# Substitutions in a Minibinder Against an FHA Domain-Containing Protein

The target is an FHA domain-containing protein from an unclassified member of the Acidobacteriota.

Target sequence: MVPSGAEDSTVKATSFGRNLRLPAGKRVSLYVASGPEKGRTHVCKQPLVAIGRGNVDLVLEDPQVSQSHCVVEIMGERILLRDLGSTNGTYVNGRPVREVALEHMSEFRVGDHTIVLLVSPSEAPG

Starting binder: NKKKRRRNRIKIAFKAYLSGNGLKVKSDKDFKKYIDEIEKDLGDKDTYEDWFKSFEKVWKELQ

In silico complex, binder last:
């Protein structure tokens, strides 16, 4: 499959080299639950979803957010949040994370925005 | 345009590759050099599998 040959670190094995794909029969969405952009929903159209202030998939207009702040990596049923070396950090349960698994209804904070991961049945047949 | 969007997507994916492998690039100039070589290596190939193979190959070549 996609090689992750630079993953010789046990902690830093990148899922990018492995099975980046949207889950069959499901929709993955990022809902902005609080902050200046509250109410937005981003439906993930590809398995590498960038979040940031710059030219990314989910754009947050927030001076505390880096240009390329973090990514959501989708590997079928497995979903990982990865910080990209952001200035102010990516937070889960009030703690900064470098990478963490996400599930349906997982919350994370980027700048002044709280984002909720939503996984729901797809309306389109697979 | 399409080329600029693709390059930006490659940059994001390469940052994720670097972060996930605990790798760092010293300067913006070096980062640009990696992206240039990656685009050259890829040609028109456009799957994430192709991209991550190229990232690994180019990283090794420029060390």
């Amino acid at each position: 499959m996609v090689p992750s040959g630079a993953e010789d670190s046990t902690v830093k094995a990148t899922s990018f080299g492995r099975n980046l794909r949207l889950p069959a029969g499901k929709r993955v969405s990022l809902y902005v639950a609080s902050g200046p952009e509250k109410g937005r929903t981003h439906v993930c159209k590809q398995p590498l979803v960038a979040i940031g202030r710059g030219n990314v998939d989910l754009v947050l207009e927030d001076p505390q957010v880096s240009q390329s702040h973090c990514v959501v990596e989708i590997m079928g049923e497995r979903i990982l949040l990865r910080d990209l070396g952001s200035t102010n950090g990516t937070y889960v349960n009030g703690r900064p994370v470098r990478e963490v698994a996400l599930e349906h209804m997982s919350e994370f904070r980027v700048g002044d925005h709280t984002i909720v991961l939503l996984v729901s049945p797809s309306e389109a047949p697979g | 345009n399409k080329k600029k969007r693709r390059r930006n997507r490659i940059k994001i994916a390469f940052k994720a590759y670097l972060s996930g492998n605990g790798l760092k690039v010293k300067s913006d100039k070096d980062f640009k050099k990696y992206i240039d070589e990656i685009e050259k290596d890829l040609g028109d190939k456009d799957t994430y599998e192709d991209w991550f193979k190229s990232f690994e190959k180019v990283w090794k070549e420029l060390q």

Every structure and binding outcome below was computed, not measured, so whether any of these designs really binds is unknown.

## Round 1: p.Ala16Phe/p.Tyr48Phe

Both substitutions fall on helices facing the target. Binder Ala16 lies only lightly against the target's Val71, Glu73, Arg82 and Leu84. Binder Tyr48 packs against the target's Leu20, Pro47 and Leu48 and hydrogen-bonds to its Gln46.

In the presence of p.Ala16Phe/p.Tyr48Phe, predicted binding appears greatly diminished, and the working design stands. The model settles on no reliable placement, so no new contacts can be read. Phenylalanine at 48 lacks the hydroxyl that tyrosine offers Gln46, which may contribute.

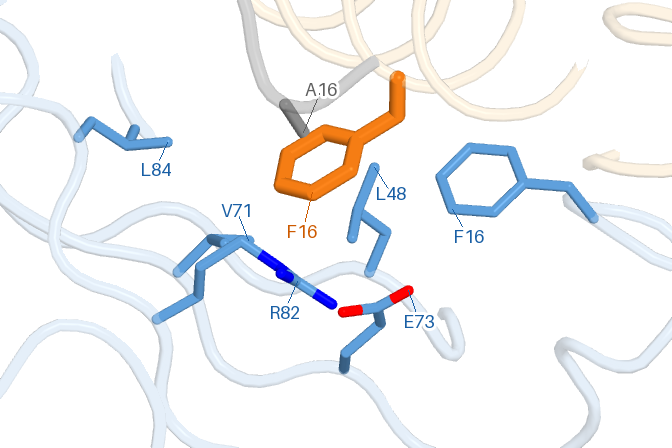
Close-up of p.Ala16Phe, with the old side chain in gray, the new one in orange and target residues, including Val71, Glu73 and Arg82, in blue. These views use one predicted model apiece and draw its polar contacts as dashes; the discussion ignores those that don't recur across predictions.

## Round 2: p.Tyr17Phe/p.Gly20Phe

Both residues sit on helix 1. Tyr17 has no steady contact with the target, while Gly20 grazes the target's Ala13, Thr14 and Arg82.

What p.Tyr17Phe/p.Gly20Phe does, basically, is reduce predicted binding, so neither change is kept. Yet the new binder Phe17 packs on the target's Val11, and the new Phe20 on its Phe16 and Arg82. The added contacts do not explain the decline.

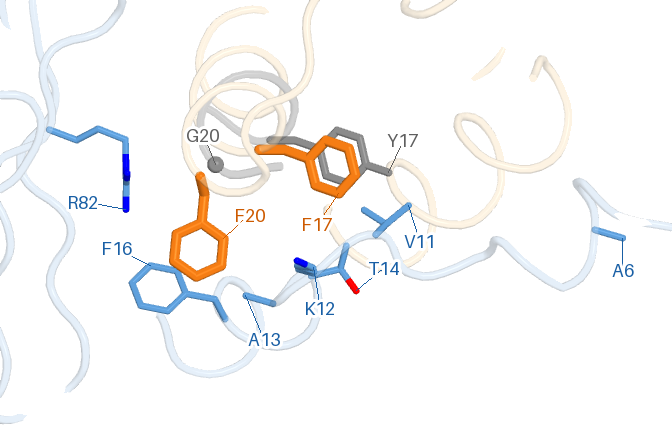
Close-up of p.Tyr17Phe/p.Gly20Phe near the target's Val11, Phe16 and Arg82.

## Round 3: p.Ala16Val/p.Phe52Leu

Ala16 again starts with its light touch on Val71, Glu73, Arg82 and Leu84 of the target. Phe52, on helix 3, packs on the target's Leu20.

With p.Ala16Val/p.Phe52Leu in place, predicted binding falls steeply, and the working design is unchanged. No dependable pose emerges. Both new residues are nonpolar, so lost polarity is not an obvious cause, and the pair cannot be separated.

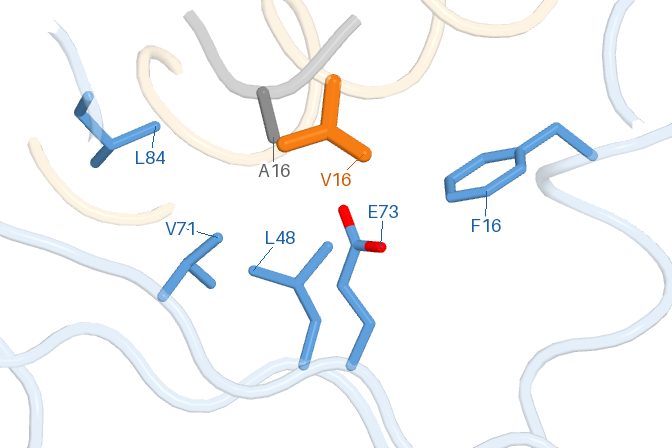
Close-up of p.Ala16Val near the target's Val71, Glu73 and Leu84.

## Round 4: p.Gly20Met/p.Glu49Ile

Gly20 brushes the target's Ala13, Thr14 and Arg82; Glu49, on helix 3, makes no steady contact.

One would expect the p.Gly20Met/p.Glu49Ile variant, compared with the working design, to bind the target about as tightly, and it is not adopted. Met20 packs on the target's Phe16 and Ile49 on its Arg18, but the binder shifts and Phe52 loses Leu20. Gains and losses may roughly cancel.

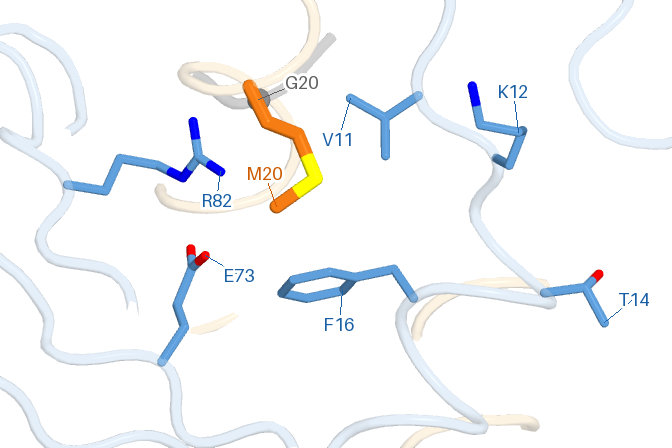
Close-up of p.Gly20Met near the target's Phe16, Thr14 and Arg82.

## Round 5: p.Tyr17Lys/p.Phe52Trp

Tyr17 has no steady target contact; Phe52 packs on the target's Leu20.

The binder carrying p.Tyr17Lys/p.Phe52Trp is predicted to underperform the working design by a wide margin, and both changes are dropped. The modelled complex is too uncertain to show contacts. One substitution adds a positive charge and the other a larger aromatic ring, but nothing here tells which matters.

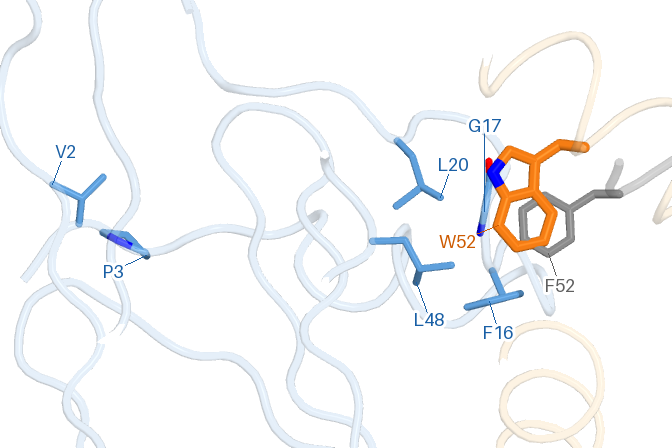
Close-up of p.Phe52Trp near the target's Phe16, Gly17 and Leu20.

## Round 6: p.Ala16Phe/p.Glu56Asp

The phenylalanine at binder position 16 returns, now beside a different partner. Ala16 has only its light contacts with the target's Val71, Glu73, Arg82 and Leu84, and Glu56 has none that last.

In the presence of p.Ala16Phe/p.Glu56Asp, predicted binding appears much diminished, and the working design stays. Again no trustworthy pose forms. Because p.Glu56Asp preserves the negative charge at a contact-free position, suspicion leans towards the bulk at 16, without proof.

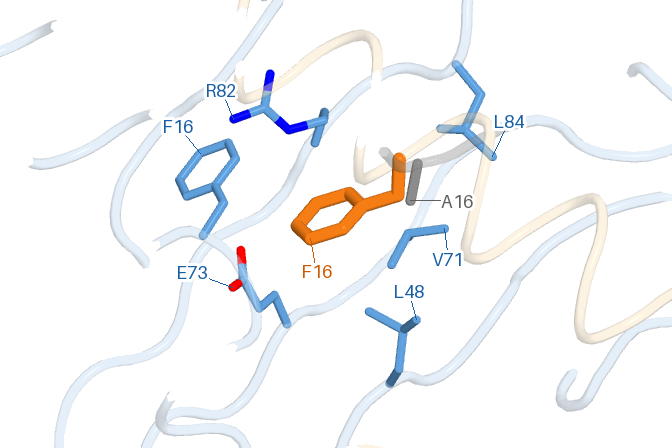
Close-up of p.Ala16Phe, from the pair with p.Glu56Asp, near the target's Val71, Glu73 and Leu84.

## Round 7: p.Gly20Asn/p.Phe52Ala

Gly20 only skims the target's Ala13, Thr14 and Arg82, whereas Phe52 packs on its Leu20.

What p.Gly20Asn/p.Phe52Ala does, basically, is reduce predicted binding, and the working design remains. Asn20 hydrogen-bonds to Arg82 and to the backbone of Lys12, and also packs on Arg82. Ala52 now meets the target's Phe16 and Gly17, and binder Tyr17 and Phe55 reach Phe16 too. These contacts leave the loss unexplained.

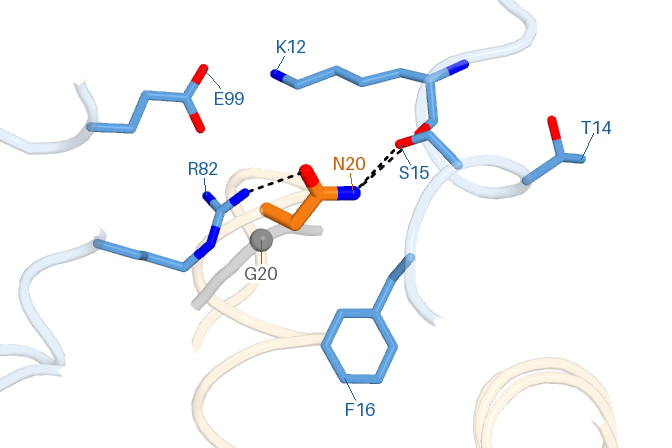
Close-up of p.Gly20Asn near the target's Lys12, Phe16 and Arg82.

## Round 8: p.Gly20Ser/p.Tyr48Ser

Gly20 makes slight contact with the target's Ala13, Thr14 and Arg82. Tyr48 packs on Leu20, Pro47 and Leu48 and hydrogen-bonds to Gln46.

With p.Gly20Ser/p.Tyr48Ser in place, predicted binding drops sharply; neither substitution is retained. No pose can be trusted. Serine at 48 is far smaller than tyrosine and has no ring to cover the target's nonpolar patch, a plausible part of the cause.

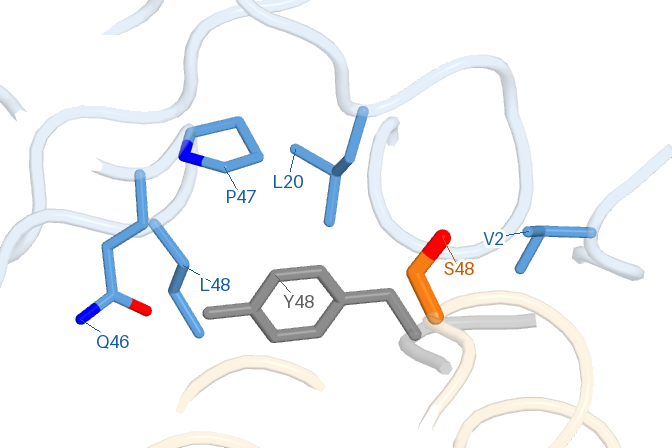
Close-up of p.Tyr48Ser, the variant laid onto the earlier design's pose, near the target's Leu20, Gln46 and Pro47.

## Round 9: p.Arg9Thr/p.Glu56Ala

Arg9, on helix 1, forms a salt bridge with the target's Asp57 and hydrogen-bonds to Gln46 and to the backbone of Leu48. Glu56 has no steady contact.

One would expect the p.Arg9Thr/p.Glu56Ala variant, compared with the working design, to bind the target far more weakly, so the design is unaltered. The model offers no firm placement. Threonine carries no charge to pair with Asp57, a likely contributor.

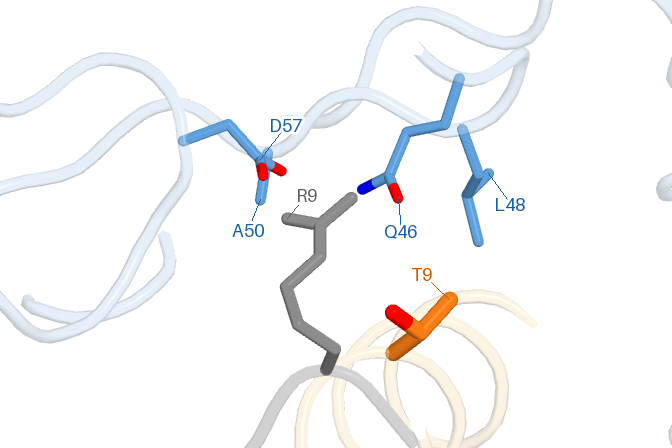
Close-up of p.Arg9Thr near the target's Gln46, Leu48 and Asp57.

## Round 10: p.Ser19Asp/p.Glu49Ser

Ser19, on helix 1, packs on the target's Arg82 and hydrogen-bonds to the backbone of Asp83. Glu49 touches nothing steadily.

The binder carrying p.Ser19Asp/p.Glu49Ser is predicted to underperform the working design badly, and it is set aside. Asp19 still packs on Arg82 and gains salt bridges with Arg82 and Arg98, while Ser49 makes no contact. Perhaps a negative charge sits poorly near the target's own Asp83; the new salt bridges, at least, bring no predicted benefit.

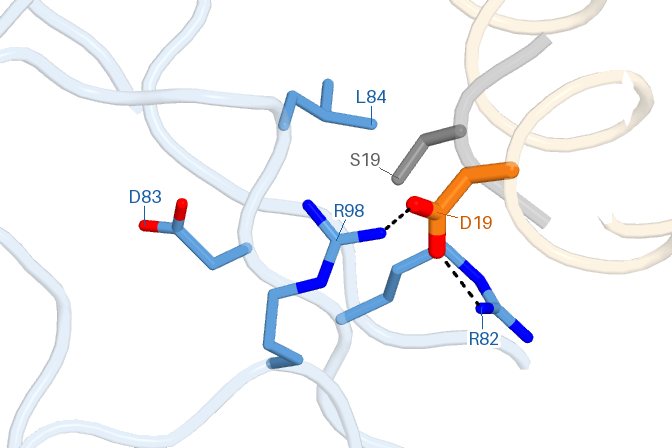
Close-up of p.Ser19Asp near the target's Arg82, Asp83 and Arg98.

## Round 11: p.Gly20Ala/p.Phe52Tyr

Gly20 barely meets the target's Ala13, Thr14 and Arg82, and Phe52 packs on Leu20.

In the presence of p.Gly20Ala/p.Phe52Tyr, predicted binding appears enhanced, and both substitutions are carried forward into a new working design. Ala20 packs on the target's Phe16 and Arg82; Tyr52 packs on Phe16, Gly17 and Leu20. The fuller contact around Phe16 may help, though the two contributions cannot be divided.

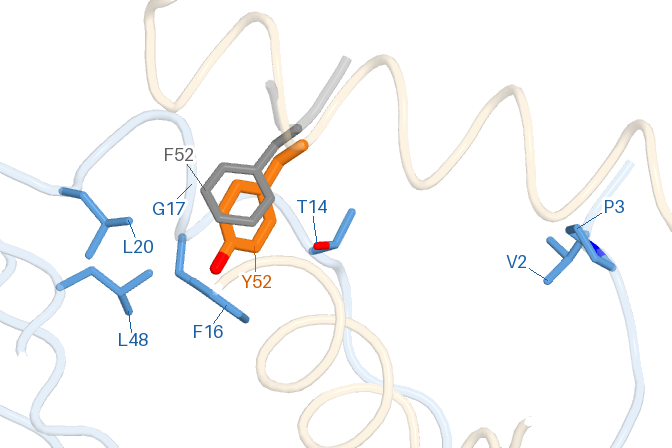
Close-up of p.Phe52Tyr near the target's Phe16, Gly17 and Leu20.

## Round 12: p.Ser19Val/p.Tyr52Val

Ser19 packs on the target's Arg82 and hydrogen-bonds to the backbone of Asp83, while its own backbone hydrogen-bonds to Arg98. Tyr52, newly installed, packs on Phe16, Gly17 and Leu20.

What p.Ser19Val/p.Tyr52Val does, basically, is boost predicted binding, and both changes join the working design. Val19 packs on Arg82 and Leu84, Val52 on Phe16 alone, and binder Ala16 and Tyr17 now pack on Phe16 as well. Nonpolar contact may outweigh the lost hydrogen bonds.

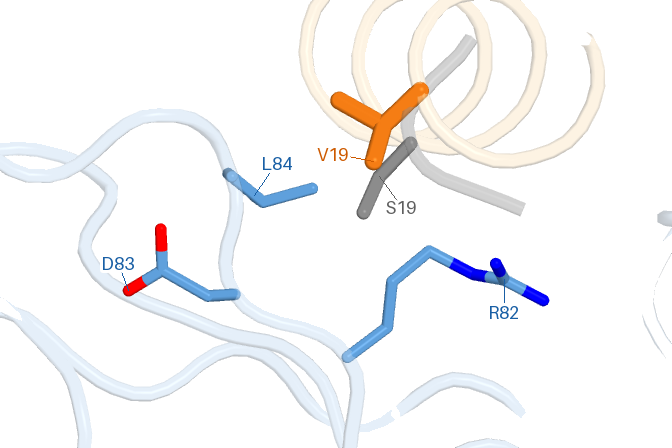
Close-up of p.Ser19Val near the target's Arg82, Asp83 and Leu84.

## Round 13: p.Thr47Ser/p.Trp51Asn

Thr47 lies in a loop and Trp51 on helix 3. Neither makes steady contact with the target.

With p.Thr47Ser/p.Trp51Asn in place, predicted binding falls, and the working design holds. The replacements touch nothing either, so the interface gives no explanation. Losing a large aromatic side chain might disturb the binder's own packing, but that is only a guess.

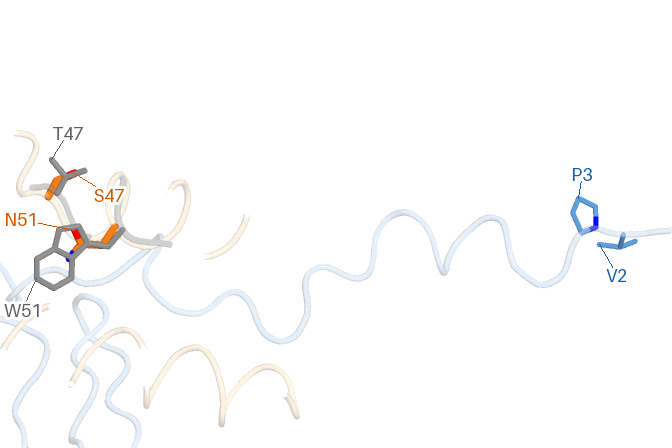
Close-up of p.Thr47Ser/p.Trp51Asn, with the target's Val2 and Pro3.

## Round 14: p.Asn21Trp/p.Tyr48Leu

Asn21, on helix 1, has no steady contact. Tyr48 keeps its packing on the target's Leu20, Pro47 and Leu48 and its hydrogen bond to Gln46.

One would expect the p.Asn21Trp/p.Tyr48Leu variant, compared with the working design, to bind the target much more weakly; it is not kept. Trp21 packs on Lys12 and Ala13, but Leu48 retains only Pro47 and Leu48, and binder Asn8 no longer packs on Asn55. Leucine cannot replace the hydrogen bond to Gln46, a probable part of the loss.

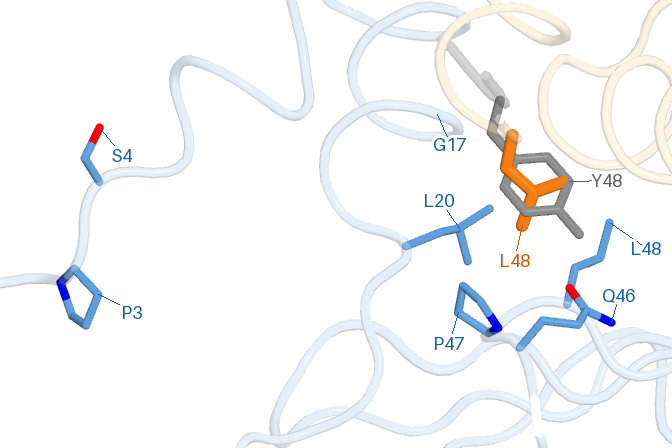
Close-up of p.Tyr48Leu near the target's Leu20, Gln46 and Pro47.

## Round 15: p.Ile12Leu/p.Ala20Gly

Ile12, on helix 1, packs on the target's Ala50, and Ala20 on its Phe16.

The binder carrying p.Ile12Leu/p.Ala20Gly is predicted to underperform the working design, which therefore stays. Leu12 still packs on Ala50 and binder Lys15 gains a hydrogen bond to Ser68, but Gly20 merely grazes Arg82. Glycine has no side chain to set against Phe16, which may account for some of the decline.

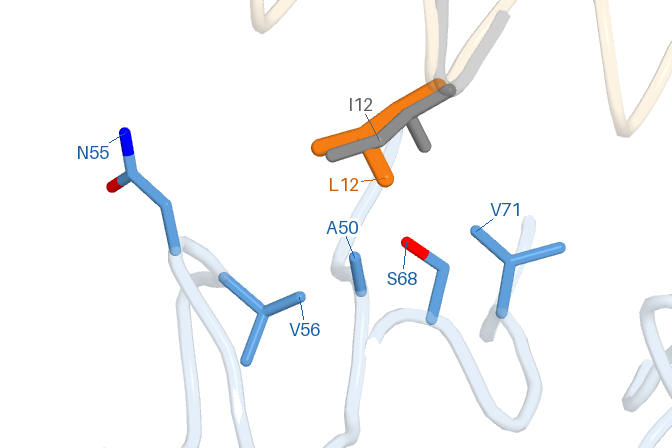
Close-up of p.Ile12Leu near the target's Ala50, Asn55 and Val71.

## Round 16: p.Tyr17Trp/p.Phe55Pro

Tyr17 packs on the target's Phe16, which Phe55, on helix 3, touches faintly.

In the presence of p.Tyr17Trp/p.Phe55Pro, predicted binding appears severely diminished, and neither change is adopted. Trp17 still packs on Phe16, Pro55 touches nothing steadily, and Arg9 loses its hydrogen bond to Gln46. Proline generally suits the middle of a helix poorly, so it may be disturbing helix 3.

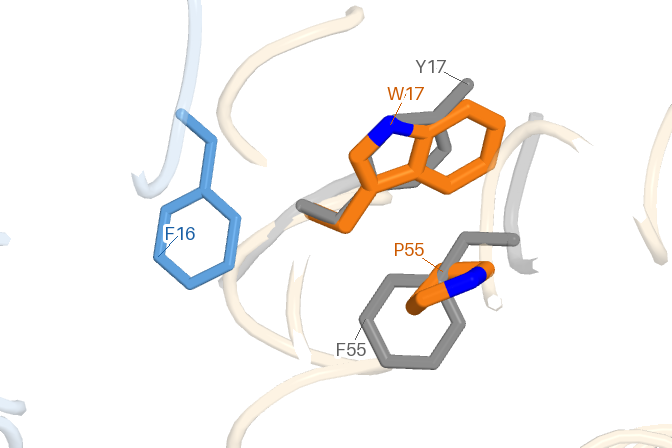
Close-up of p.Tyr17Trp/p.Phe55Pro near the target's Phe16.

## Round 17: p.Ala16Ser/p.Tyr48Lys

Ala16 now packs on the target's Phe16; Tyr48 packs on Leu20, Pro47 and Leu48 and hydrogen-bonds to Gln46.

What p.Ala16Ser/p.Tyr48Lys does, basically, is reduce predicted binding heavily, leaving the working design as it was. Ser16 keeps Phe16 and adds hydrogen bonds to Glu73 and Arg82, Lys15 packs on Leu84, and Phe55 packs on Phe16. Lys48, however, keeps only Leu20. A charged, non-aromatic chain is probably a poor match for that nonpolar patch.

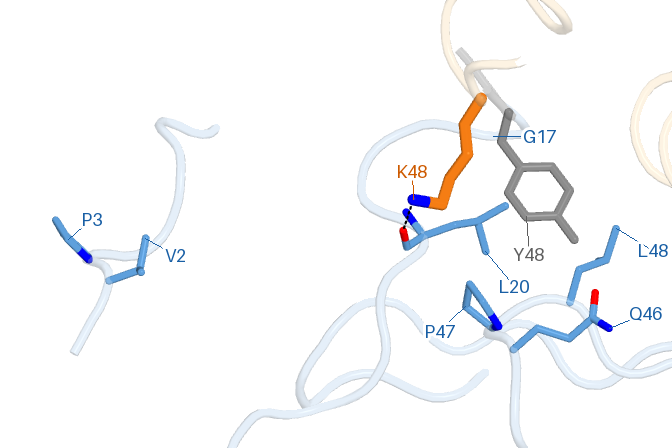
Close-up of p.Tyr48Lys near the target's Leu20, Gln46 and Pro47.

## Round 18: p.Arg9Met/p.Val52Tyr

Arg9 holds its salt bridge to the target's Asp57 and its hydrogen bonds to Gln46 and the backbone of Leu48. Val52 packs on Phe16.

With p.Arg9Met/p.Val52Tyr in place, predicted binding falls far below the working design, which is retained. Met9 only skirts Leu48 and Asp57, and Tyr52 packs on Gly17 and Leu20. The binder shifts, and Asn8 loses Asn55 while Ala16 and Tyr17 lose Phe16. Methionine's lack of charge probably matters at Asp57, although tyrosine's share is unresolved.

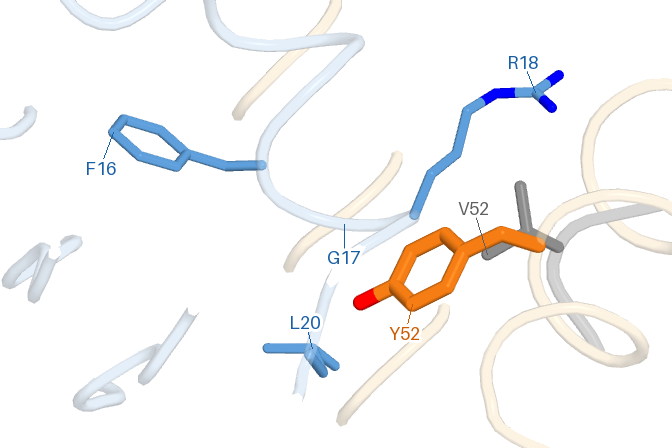
Close-up of p.Val52Tyr near the target's Phe16, Gly17 and Leu20.

## The Final Design

The best design overall is the one reached with p.Ser19Val/p.Tyr52Val. Relative to the start it carries p.Ser19Val/p.Gly20Ala/p.Phe52Val, and it is predicted to bind far better.

Final binder: NKKKRRRNRIKIAFKAYLVANGLKVKSDKDFKKYIDEIEKDLGDKDTYEDWVKSFEKVWKELQ

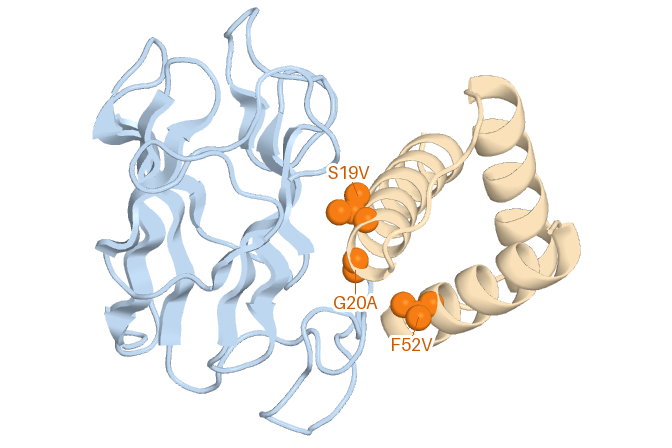
The whole final complex, target in pale blue and binder in pale orange, with the side chains that differ from the start as orange spheres.

## What This Target Wants from a Binder

The predictions favor a binder that combines a few specific polar contacts with snug nonpolar packing. At position 9 they favor arginine, whose charge and hydrogen bonds answer the target's Asp57, Gln46 and Leu48 backbone; both uncharged replacements coincide with large losses. At 48 they favor tyrosine, which pairs an aromatic ring with a hydrogen bond to Gln46. Phenylalanine, serine, leucine and lysine all fare much worse there, though always alongside another change.

Around the target's Phe16, small side chains do well: alanine at 16 and 20, valine at 52. Every replacement of Ala16 accompanies a large loss, even serine with its added hydrogen bonds. At 20, alanine appears in the improved designs, methionine in a neutral pair, and glycine, asparagine, serine and phenylalanine in weaker ones. Position 52 depends on context, since tyrosine appears in both a gain and a large loss. Tyrosine at 17 is best left alone, as is isoleucine at 12, which packs on Ala50, though neither was tested by itself.

At 19, valine against Arg82 and Leu84 is favored over serine, and aspartate is best avoided despite its salt bridges. Asn8, which meets Asn55, was never changed. Two cautions remain: more contacts do not guarantee stronger predicted binding, and residues that touch nothing, such as Thr47 and Trp51, may still matter.